Mutating a nanobody against a Pseudomonas lipoprotein

The target is a lipoprotein from Pseudomonas, possibly just one domain of it, and the binder is a 117-residue nanobody. Every structure and effect on binding described here is a computational model's estimate, not a measurement.

Target sequence: MTESKHWTATQTDTLLRVEATVTVANPGVTPLLVPSRIQDKSSNLNLDLVLEQEDGIHLAVMTDKPVVFEKDFGYPVRLVVVLHDGKAIETLRVNAQH

Starting nanobody: QVQLVESGGGLVQAGGSLRLSCAASGIDLDFLIMAWYRQDPGKQRALVARIYPTGVTKYDDSVKGRFTISRDNAKNTVHLQMNSLKPEDTAVYYCNARNVYDKKNYWGQGTQVTVSS

Folding the sequences together gives this model.
């Protein structure tokens, strides 16, 4: 199970920024937050946490890596739901700032 | 159908610059890990530069400080700015897109870069 911590979601004017630290299985794994292909009809923003394994040989060492999502939205985003492998792993209330 | 169209290759003298472009269609760059690879005759394609949907980049050591990969999401296009070119940079350069959901790779047609001494 992929562990994650220090989740924050902030929208400054139109710019939404979601950040966290993700523990990955080896240093060759890059965690990514991308918009989910399917969004529900609520005002929630769904993001997928996707893990990309770099080719080659990597030490089997659990490693903490930062992950960041940034995008401008023309509306206030109230909640961010983070999904991994189809399951919600975090629900974040967006901090609105000016 | 993801399609990649490369442009910007050509002949340049050593010390010169070229800017490669790769226009993607069929899917937004938000879902693609974009990269440039090079291929020398008789060899497998080798990674030159990669840019993730987050904007994070990775470079082969031989091009660090000389090449810059960037994305223009409005035009769904990725660029490779190639500065201080050397004759050993001569190769066919390929644009690569990797879909983060289905893990499939898509390739452009390749563009020739030739650096004369």
């Amino acid at each position: 199970m992929t562990e994650s911590k220090h989740w924050t979601a902030t929208q400054t004017d139109t710019l939404l920024r979601v950040e966290a630290t993700v523990t990955v299985a080896n240093p060759g794994v890059t965690p990514l937050l991308v918009p989910s292909r399917i969004q529900d009809k609520s005002s929630n923003l769904n993001l997928d946490l996707v893990l990309e394994q770099e080719d080659g040989i990597h030490l089997a060492v659990m490693t903490d890596k930062p992950v960041v999502f940034e995008k401008d939205f023309g509306y206030p985003v109230r909640l961010v739901v983070v999904l991994h492998d189809g399951k919600a792993i975090e629900t974040l209330r967006v901090n609105a700032q000016h | 159908q993801v399609q990649l169209v490369e442009s910007g290759g050509g002949l340049v003298q050593a010390g010169g610059s070229l800017r490669l472009s790769c226009a993607a269609s069929g899917i937004d760059l938000d879902f693609l890990i974009m990269a440039w690879y090079r291929q020398d005759p008789g060899k497998q394609r080798a990674l030159v530069a990669r840019i993730y949907p987050t904007g994070v980049t990775k470079y082969d050591d031989s091009v660090k400080g000389r090449f810059t990969i960037s994305r223009d999401n409005a035009k769904n296009t990725v660029h490779l700015q190639m500065n201080s070119l050397k004759p050993e940079d001569t190769a066919v350069y390929y644009c690569n897109a990797r879909n983060v959901y289905d893990k499939k790779n898509y390739w452009g047609q390749g563009t020739q870069v030739t650096v004369s001494s």

Residues are numbered sequentially along each chain, not by an antibody scheme, and all mutations are in the nanobody.

The starting design sits on a surface made largely of strands. Ile33 of CDR1 rests on the target's Leu32 and Glu52. In CDR2, Tyr52 lies against target Thr30 and Leu32, Pro53 also meets that leucine, and Lys58 pairs with target Glu54. In CDR3, Arg98 and Lys103 form salt bridges with target Glu52, and Lys103 hydrogen-bonds to the backbone of target Leu51. Tyr101 fits against the target's Val34, Arg37 and Asp48, hydrogen-bonding to that aspartate and to the backbone of target Pro35. This is the first working design, the best so far against which each variant is compared.

1. Tyr101Gln, in CDR3, is predicted to leave binding about the same, so the working design stays. Glutamine keeps the packing on target Val34 and Arg37 and the hydrogen bonds to Pro35 and Asp48. It packs less on Asp48 but adds a hydrogen bond to Arg37, suggesting that an amide can stand in for the ring.

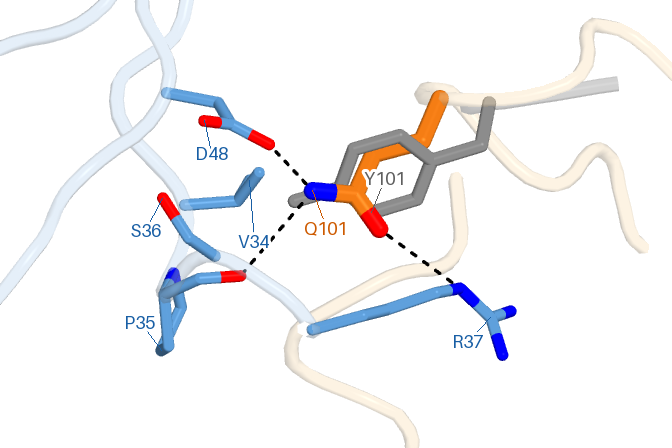
Tyr101Gln beside target Val34, Pro35, Arg37 and Asp48, with the old side chain in gray, the new one in orange and target residues in blue. The close-ups each come from a single predicted structure, whose polar contacts are dashed; some don't hold up in repeat predictions, and the text doesn't count them.

2. Pro53Val, Thr54Leu and Tyr101Thr together are predicted to destabilize the complex severely and are discarded. Pro53 had rested on target Leu32, Thr54 had grazed Leu32 and Val68, and Tyr101 had reached Val34, Arg37 and Asp48. The variant has no reliable placement, so no single mutation can be blamed.

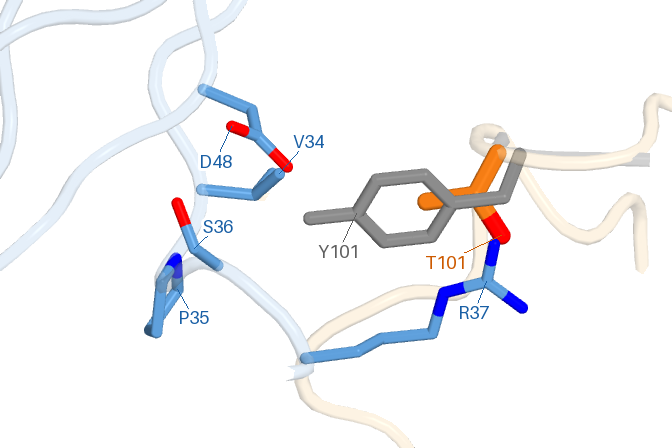
Tyr101Thr near target Val34, Arg37 and Asp48, with the variant laid onto the earlier design's pose.

3. With Tyr101Lys, predicted binding hardly moves, and tyrosine stays. Lysine gives up the ring's packing but keeps the bond to the target's Pro35 backbone and forms a salt bridge with Asp48. The charge pair may offset the lost surface.

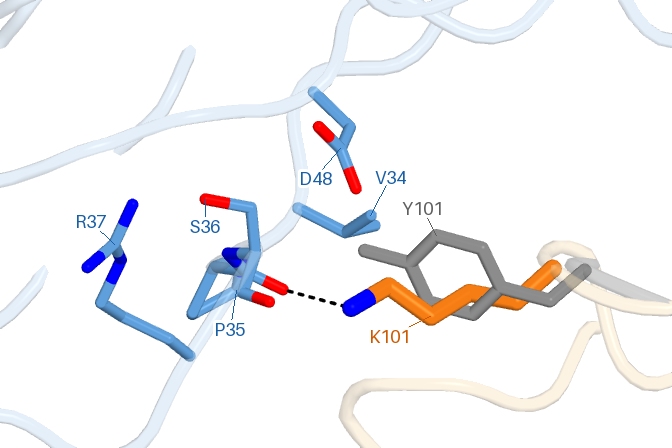
Tyr101Lys with target Pro35, Arg37 and Asp48.

4. Combining Tyr52Gln, Pro53Val and Val100Arg is predicted to diminish binding sharply, and the set is dropped. The first two replace residues that lean on target Leu32. The third puts a long, charged chain where CDR3's valine skimmed target Leu32, Val34, Val50 and Glu52. Again the model cannot place the nanobody with confidence. Pro53Val is shared with variant 2, which makes it suspect but does not isolate it.

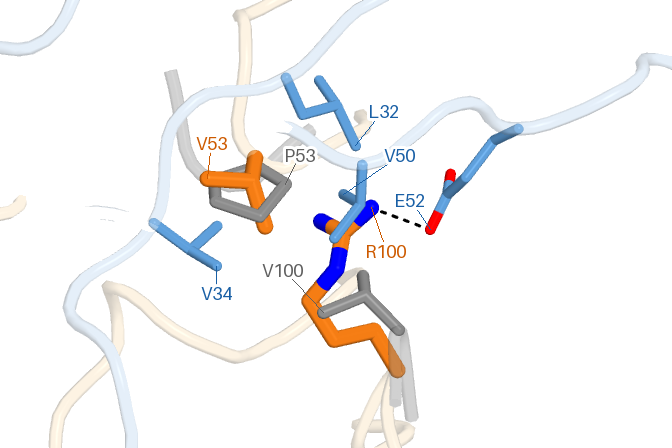
Val100Arg and Pro53Val with target Leu32, Val34, Val50 and Glu52.

5. Tyr52Leu has no clear effect on the predicted stability of the complex and is not adopted. Leucine only brushes target Thr30 and Leu32, where tyrosine packed, while nanobody Val100 settles against target Val50. The aromatic ring appears dispensable.

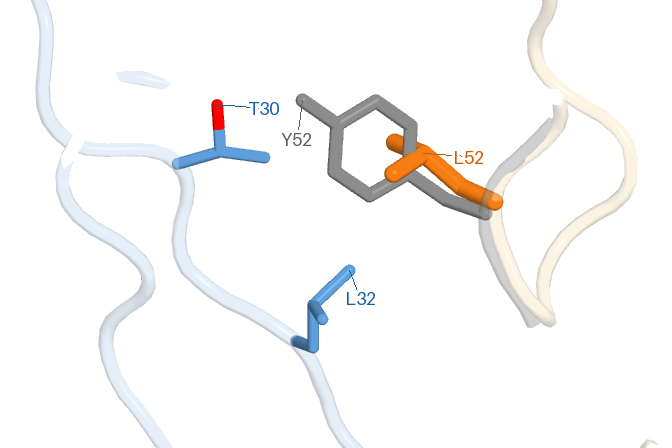
Tyr52Leu beside target Thr30 and Leu32.

6. Tyr52Phe is predicted to be neutral for binding, leaving the working design unchanged. The ring still lies on target Thr30 and Leu32, so the missing hydroxyl probably contributed little.

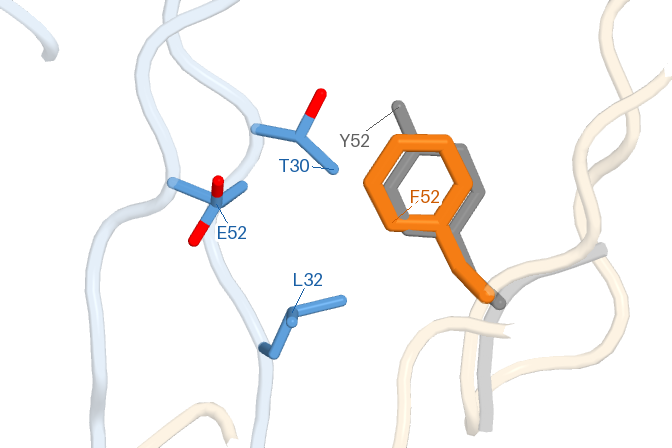
Tyr52Phe with target Thr30, Leu32 and Glu52.

7. In CDR1, Phe31Ile leaves the modelled complex about as stable as before and is set aside. Phenylalanine only grazed target Pro35, whereas isoleucine packs on Val34. Nanobody Asp30 and Val100 also gain packing, on target Pro35 and Val50 respectively, but these closer contacts bring no evident advantage.

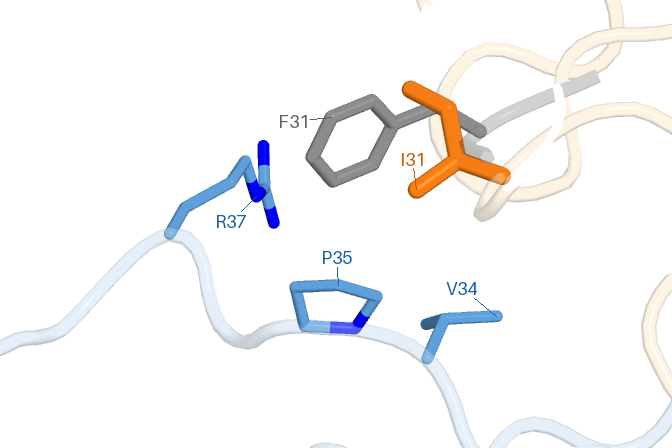
Phe31Ile near target Val34, Pro35 and Arg37.

8. Tyr52Thr makes little difference to predicted binding and is not kept. The shorter side chain holds on to target Leu32 but loses its packing on Thr30, while nanobody Arg50 gains a salt bridge with target Glu54. Position 52 seems tolerant of size.

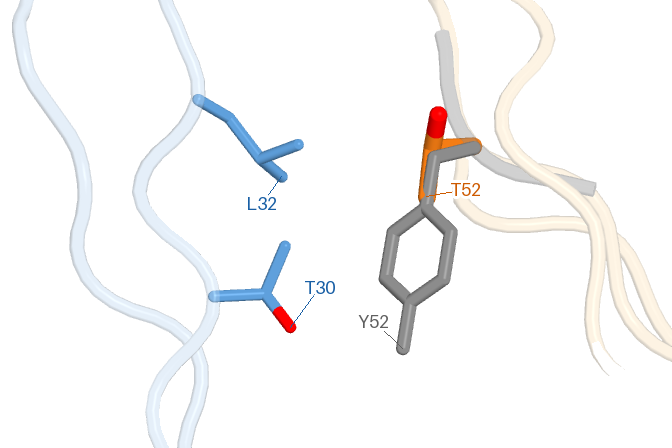
Tyr52Thr beside target Thr30 and Leu32.

9. For Tyr101Leu, expected binding is again level, and tyrosine remains. Leucine packs on target Val34 and Asp48 but loses the Arg37 contact and the hydrogen bonds. Nanobody Phe31 and Val100 move onto target Pro35 and Leu32 respectively. Nonpolar contact can apparently replace polar bonding here.

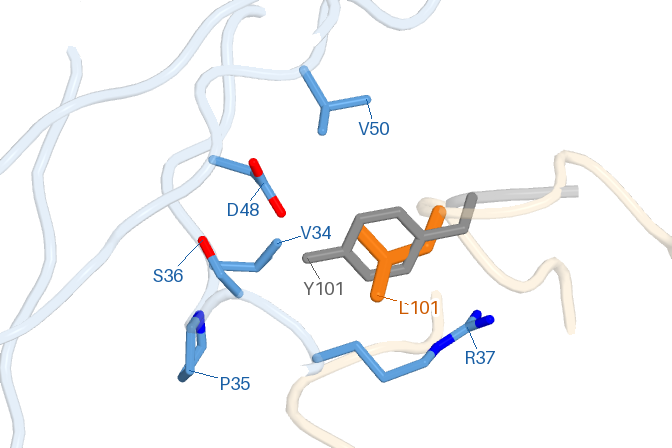
Tyr101Leu among target Val34, Pro35, Arg37, Asp48 and Val50.

10. Thr54Ala, in CDR2, is predicted to boost binding and enters the working design. Threonine lightly touched target Leu32 and Val68, and alanine just reaches Val68. No contact is gained, so the contacts do not explain the improvement.

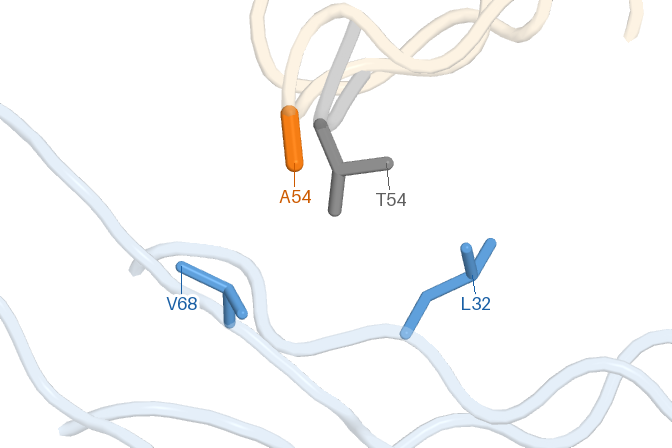
Thr54Ala near target Leu32 and Val68.

11. Ala54Asp is predicted to change binding very little, so alanine stays. Aspartate grazes target Leu32 and Val68 much as threonine did, and nanobody Val100 packs on target Val50. Since a charged group is tolerated, alanine's earlier gain is unlikely to come simply from removing polarity.

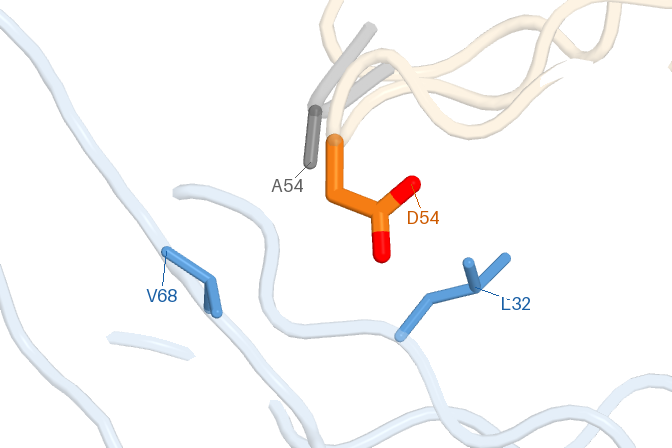
Ala54Asp near target Leu32 and Val68.

12. Lys103Leu, in CDR3, is predicted to destabilize the complex, and lysine is retained. Leucine can form neither the salt bridge with target Glu52 nor the hydrogen bond to the Leu51 backbone, and it finds no lasting contact instead. Nanobody Arg98 also loses its packing on Glu52, and nanobody Lys58 comes near the like-charged target Lys65. The lysine at 103 probably helps anchor the loop.

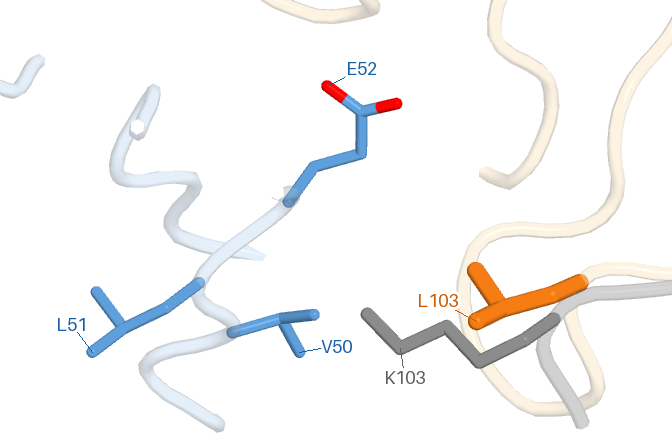
Lys103Leu beside target Val50, Leu51 and Glu52.

13. Asp30Leu, in CDR1, is predicted to stabilize the complex and is carried forward. In the working design, aspartate packed on target Pro35 and formed a salt bridge with Lys71. Leucine only skims those residues, along with Val34 and Glu70. Nanobody Phe31 gains packing on target Val34 as Pro53 loses it. Exposed salt bridges are often worth little, and shedding a charge near target Glu70 may help, though the contacts offer no clear explanation.

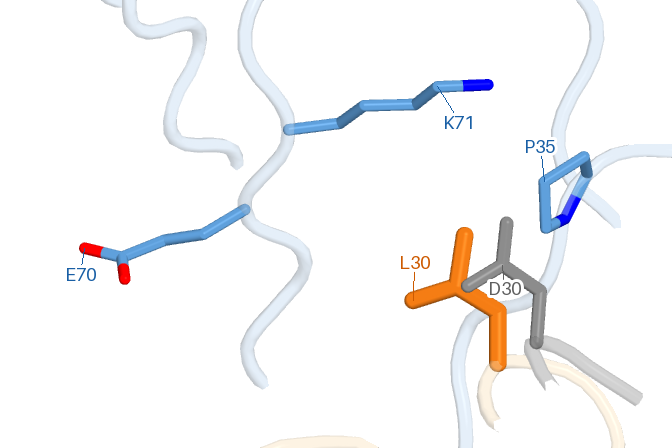
Asp30Leu with target Pro35, Glu70 and Lys71.

14. Pro53Asn is predicted to boost binding further and joins the working design. Proline's packing on target Leu32 gives way to a hydrogen bond with the backbone of Leu33. Asparagine's amide suits exposed backbone along a strand. That bond may outweigh the losses elsewhere: nanobody Val100 leaves target Leu32, and Lys103 loses its bond to target Leu51.

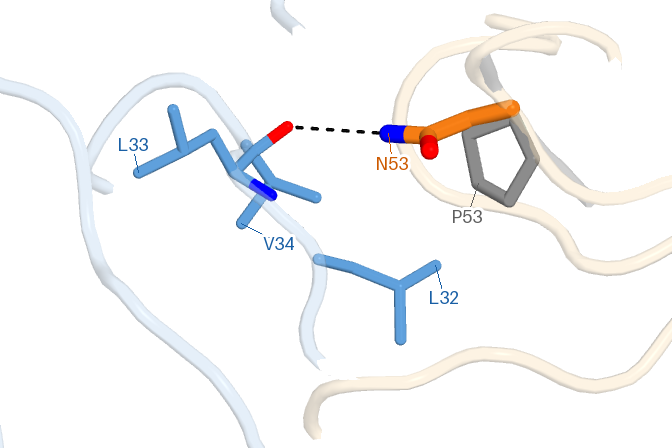
Pro53Asn alongside target Leu32, Leu33 and Val34.

15. Together, Phe31Val, Tyr52Leu and Tyr101Phe are predicted to stabilize the complex, and all three are adopted. Val31 only brushes target Val34 and Pro35, where phenylalanine packed. Leu52 preserves the contact with target Thr30 and Leu32. Phe101 keeps the packing on target Val34, Arg37 and Asp48 without tyrosine's hydrogen bonds. Meanwhile, nanobody Val100 packs on target Val50 and Glu52, and Lys103 regains its bond to target Leu51. CDR3 may be better seated, but no one mutation can take the credit.

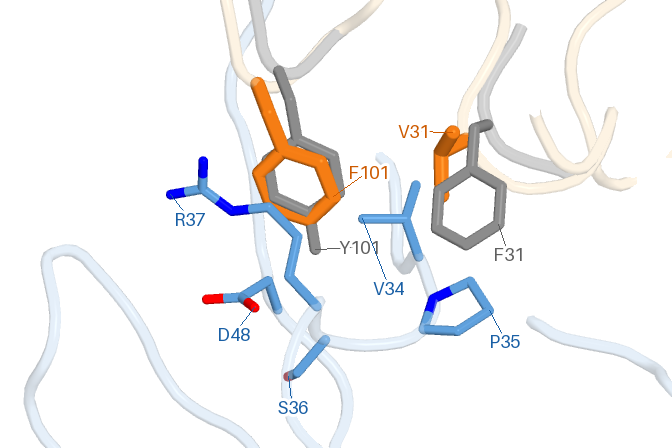
Tyr101Phe and Phe31Val with target Val34, Pro35, Arg37 and Asp48.

16. Phe101Gln leaves predicted binding essentially unchanged, so phenylalanine stays. Glutamine still packs on target Val34 and Arg37, and it exchanges packing on Asp48 for hydrogen bonds to that residue and the Pro35 backbone. As in variant 1, the trade looks even.

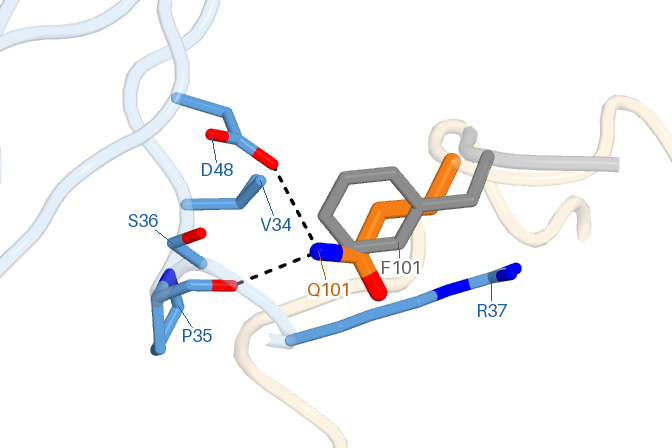
Phe101Gln among target Val34, Pro35, Arg37 and Asp48.

17. Phe101Ile is predicted to have no appreciable effect on binding and is passed over. Isoleucine keeps only the packing on target Val34, suggesting that the ring's reach to Arg37 and Asp48 is not essential.

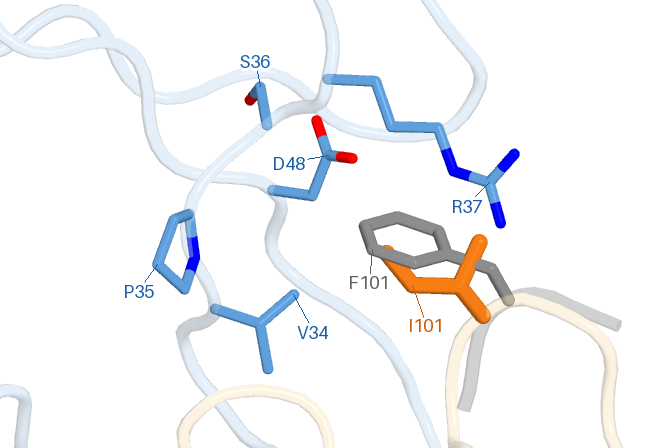
Phe101Ile near target Val34, Arg37 and Asp48.

18. Leu30Ile is predicted to diminish binding, and leucine is kept. Leucine by now packs on target Pro35 and Lys71, and isoleucine does the same while adding Phe69. The contacts therefore do not account for the loss, though branching next to the backbone might constrain CDR1 unfavorably.

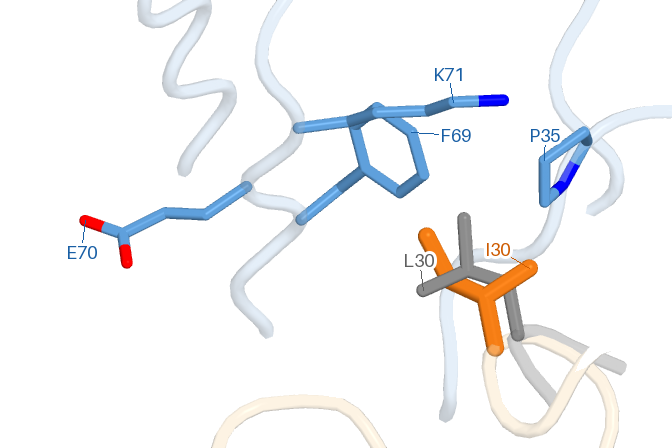
Leu30Ile with target Pro35, Phe69, Glu70 and Lys71.

The best design overall is variant 15, carrying Asp30Leu, Phe31Val, Tyr52Leu, Pro53Asn, Thr54Ala and Tyr101Phe. It is predicted to bind far better than the starting nanobody, and its interface is modelled with confidence.

Final nanobody: QVQLVESGGGLVQAGGSLRLSCAASGIDLLVLIMAWYRQDPGKQRALVARILNAGVTKYDDSVKGRFTISRDNAKNTVHLQMNSLKPEDTAVYYCNARNVFDKKNYWGQGTQVTVSS

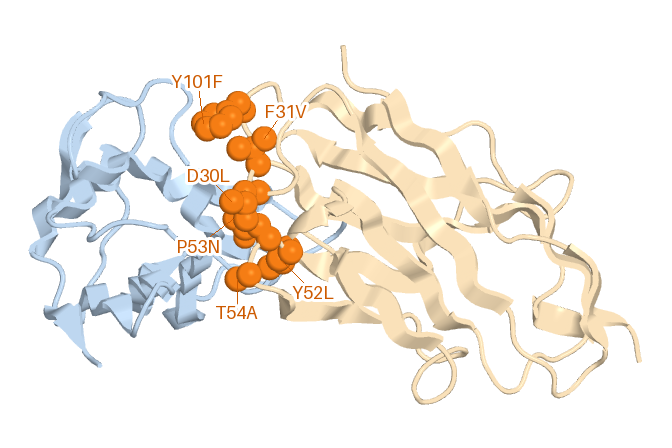
The whole final complex, with the target in pale blue, the nanobody in pale orange and the side chains that differ from the start as orange spheres.

For this target, the predictions favor nonpolar packing supported by positive charges. Nanobody Arg98 and Lys103 pair with target Glu52, and Lys58 with target Glu54, although only Lys103 was tested. Nanobody Ile33, Leu52 and Val100 cover the patch formed by target Leu32, Val34 and Val50. At nanobody position 53, the predictions favor an asparagine that bonds to the target's Leu33 backbone. At 54, near target Val68, alanine or aspartate is preferred to threonine, and at 30, against target Pro35 and Lys71, leucine is preferred to aspartate or isoleucine.

Nanobody positions 31, 52 and 101 are more forgiving. Position 31 accepts several hydrophobic side chains, 52 accepts a ring, leucine or threonine, and 101 accepts nonpolar packing or polar bonds around target Val34 and Asp48. The predictions argue against replacing Lys103 with leucine, against isoleucine at 30, and against both combinations containing Pro53Val, whose individual effect remains unknown.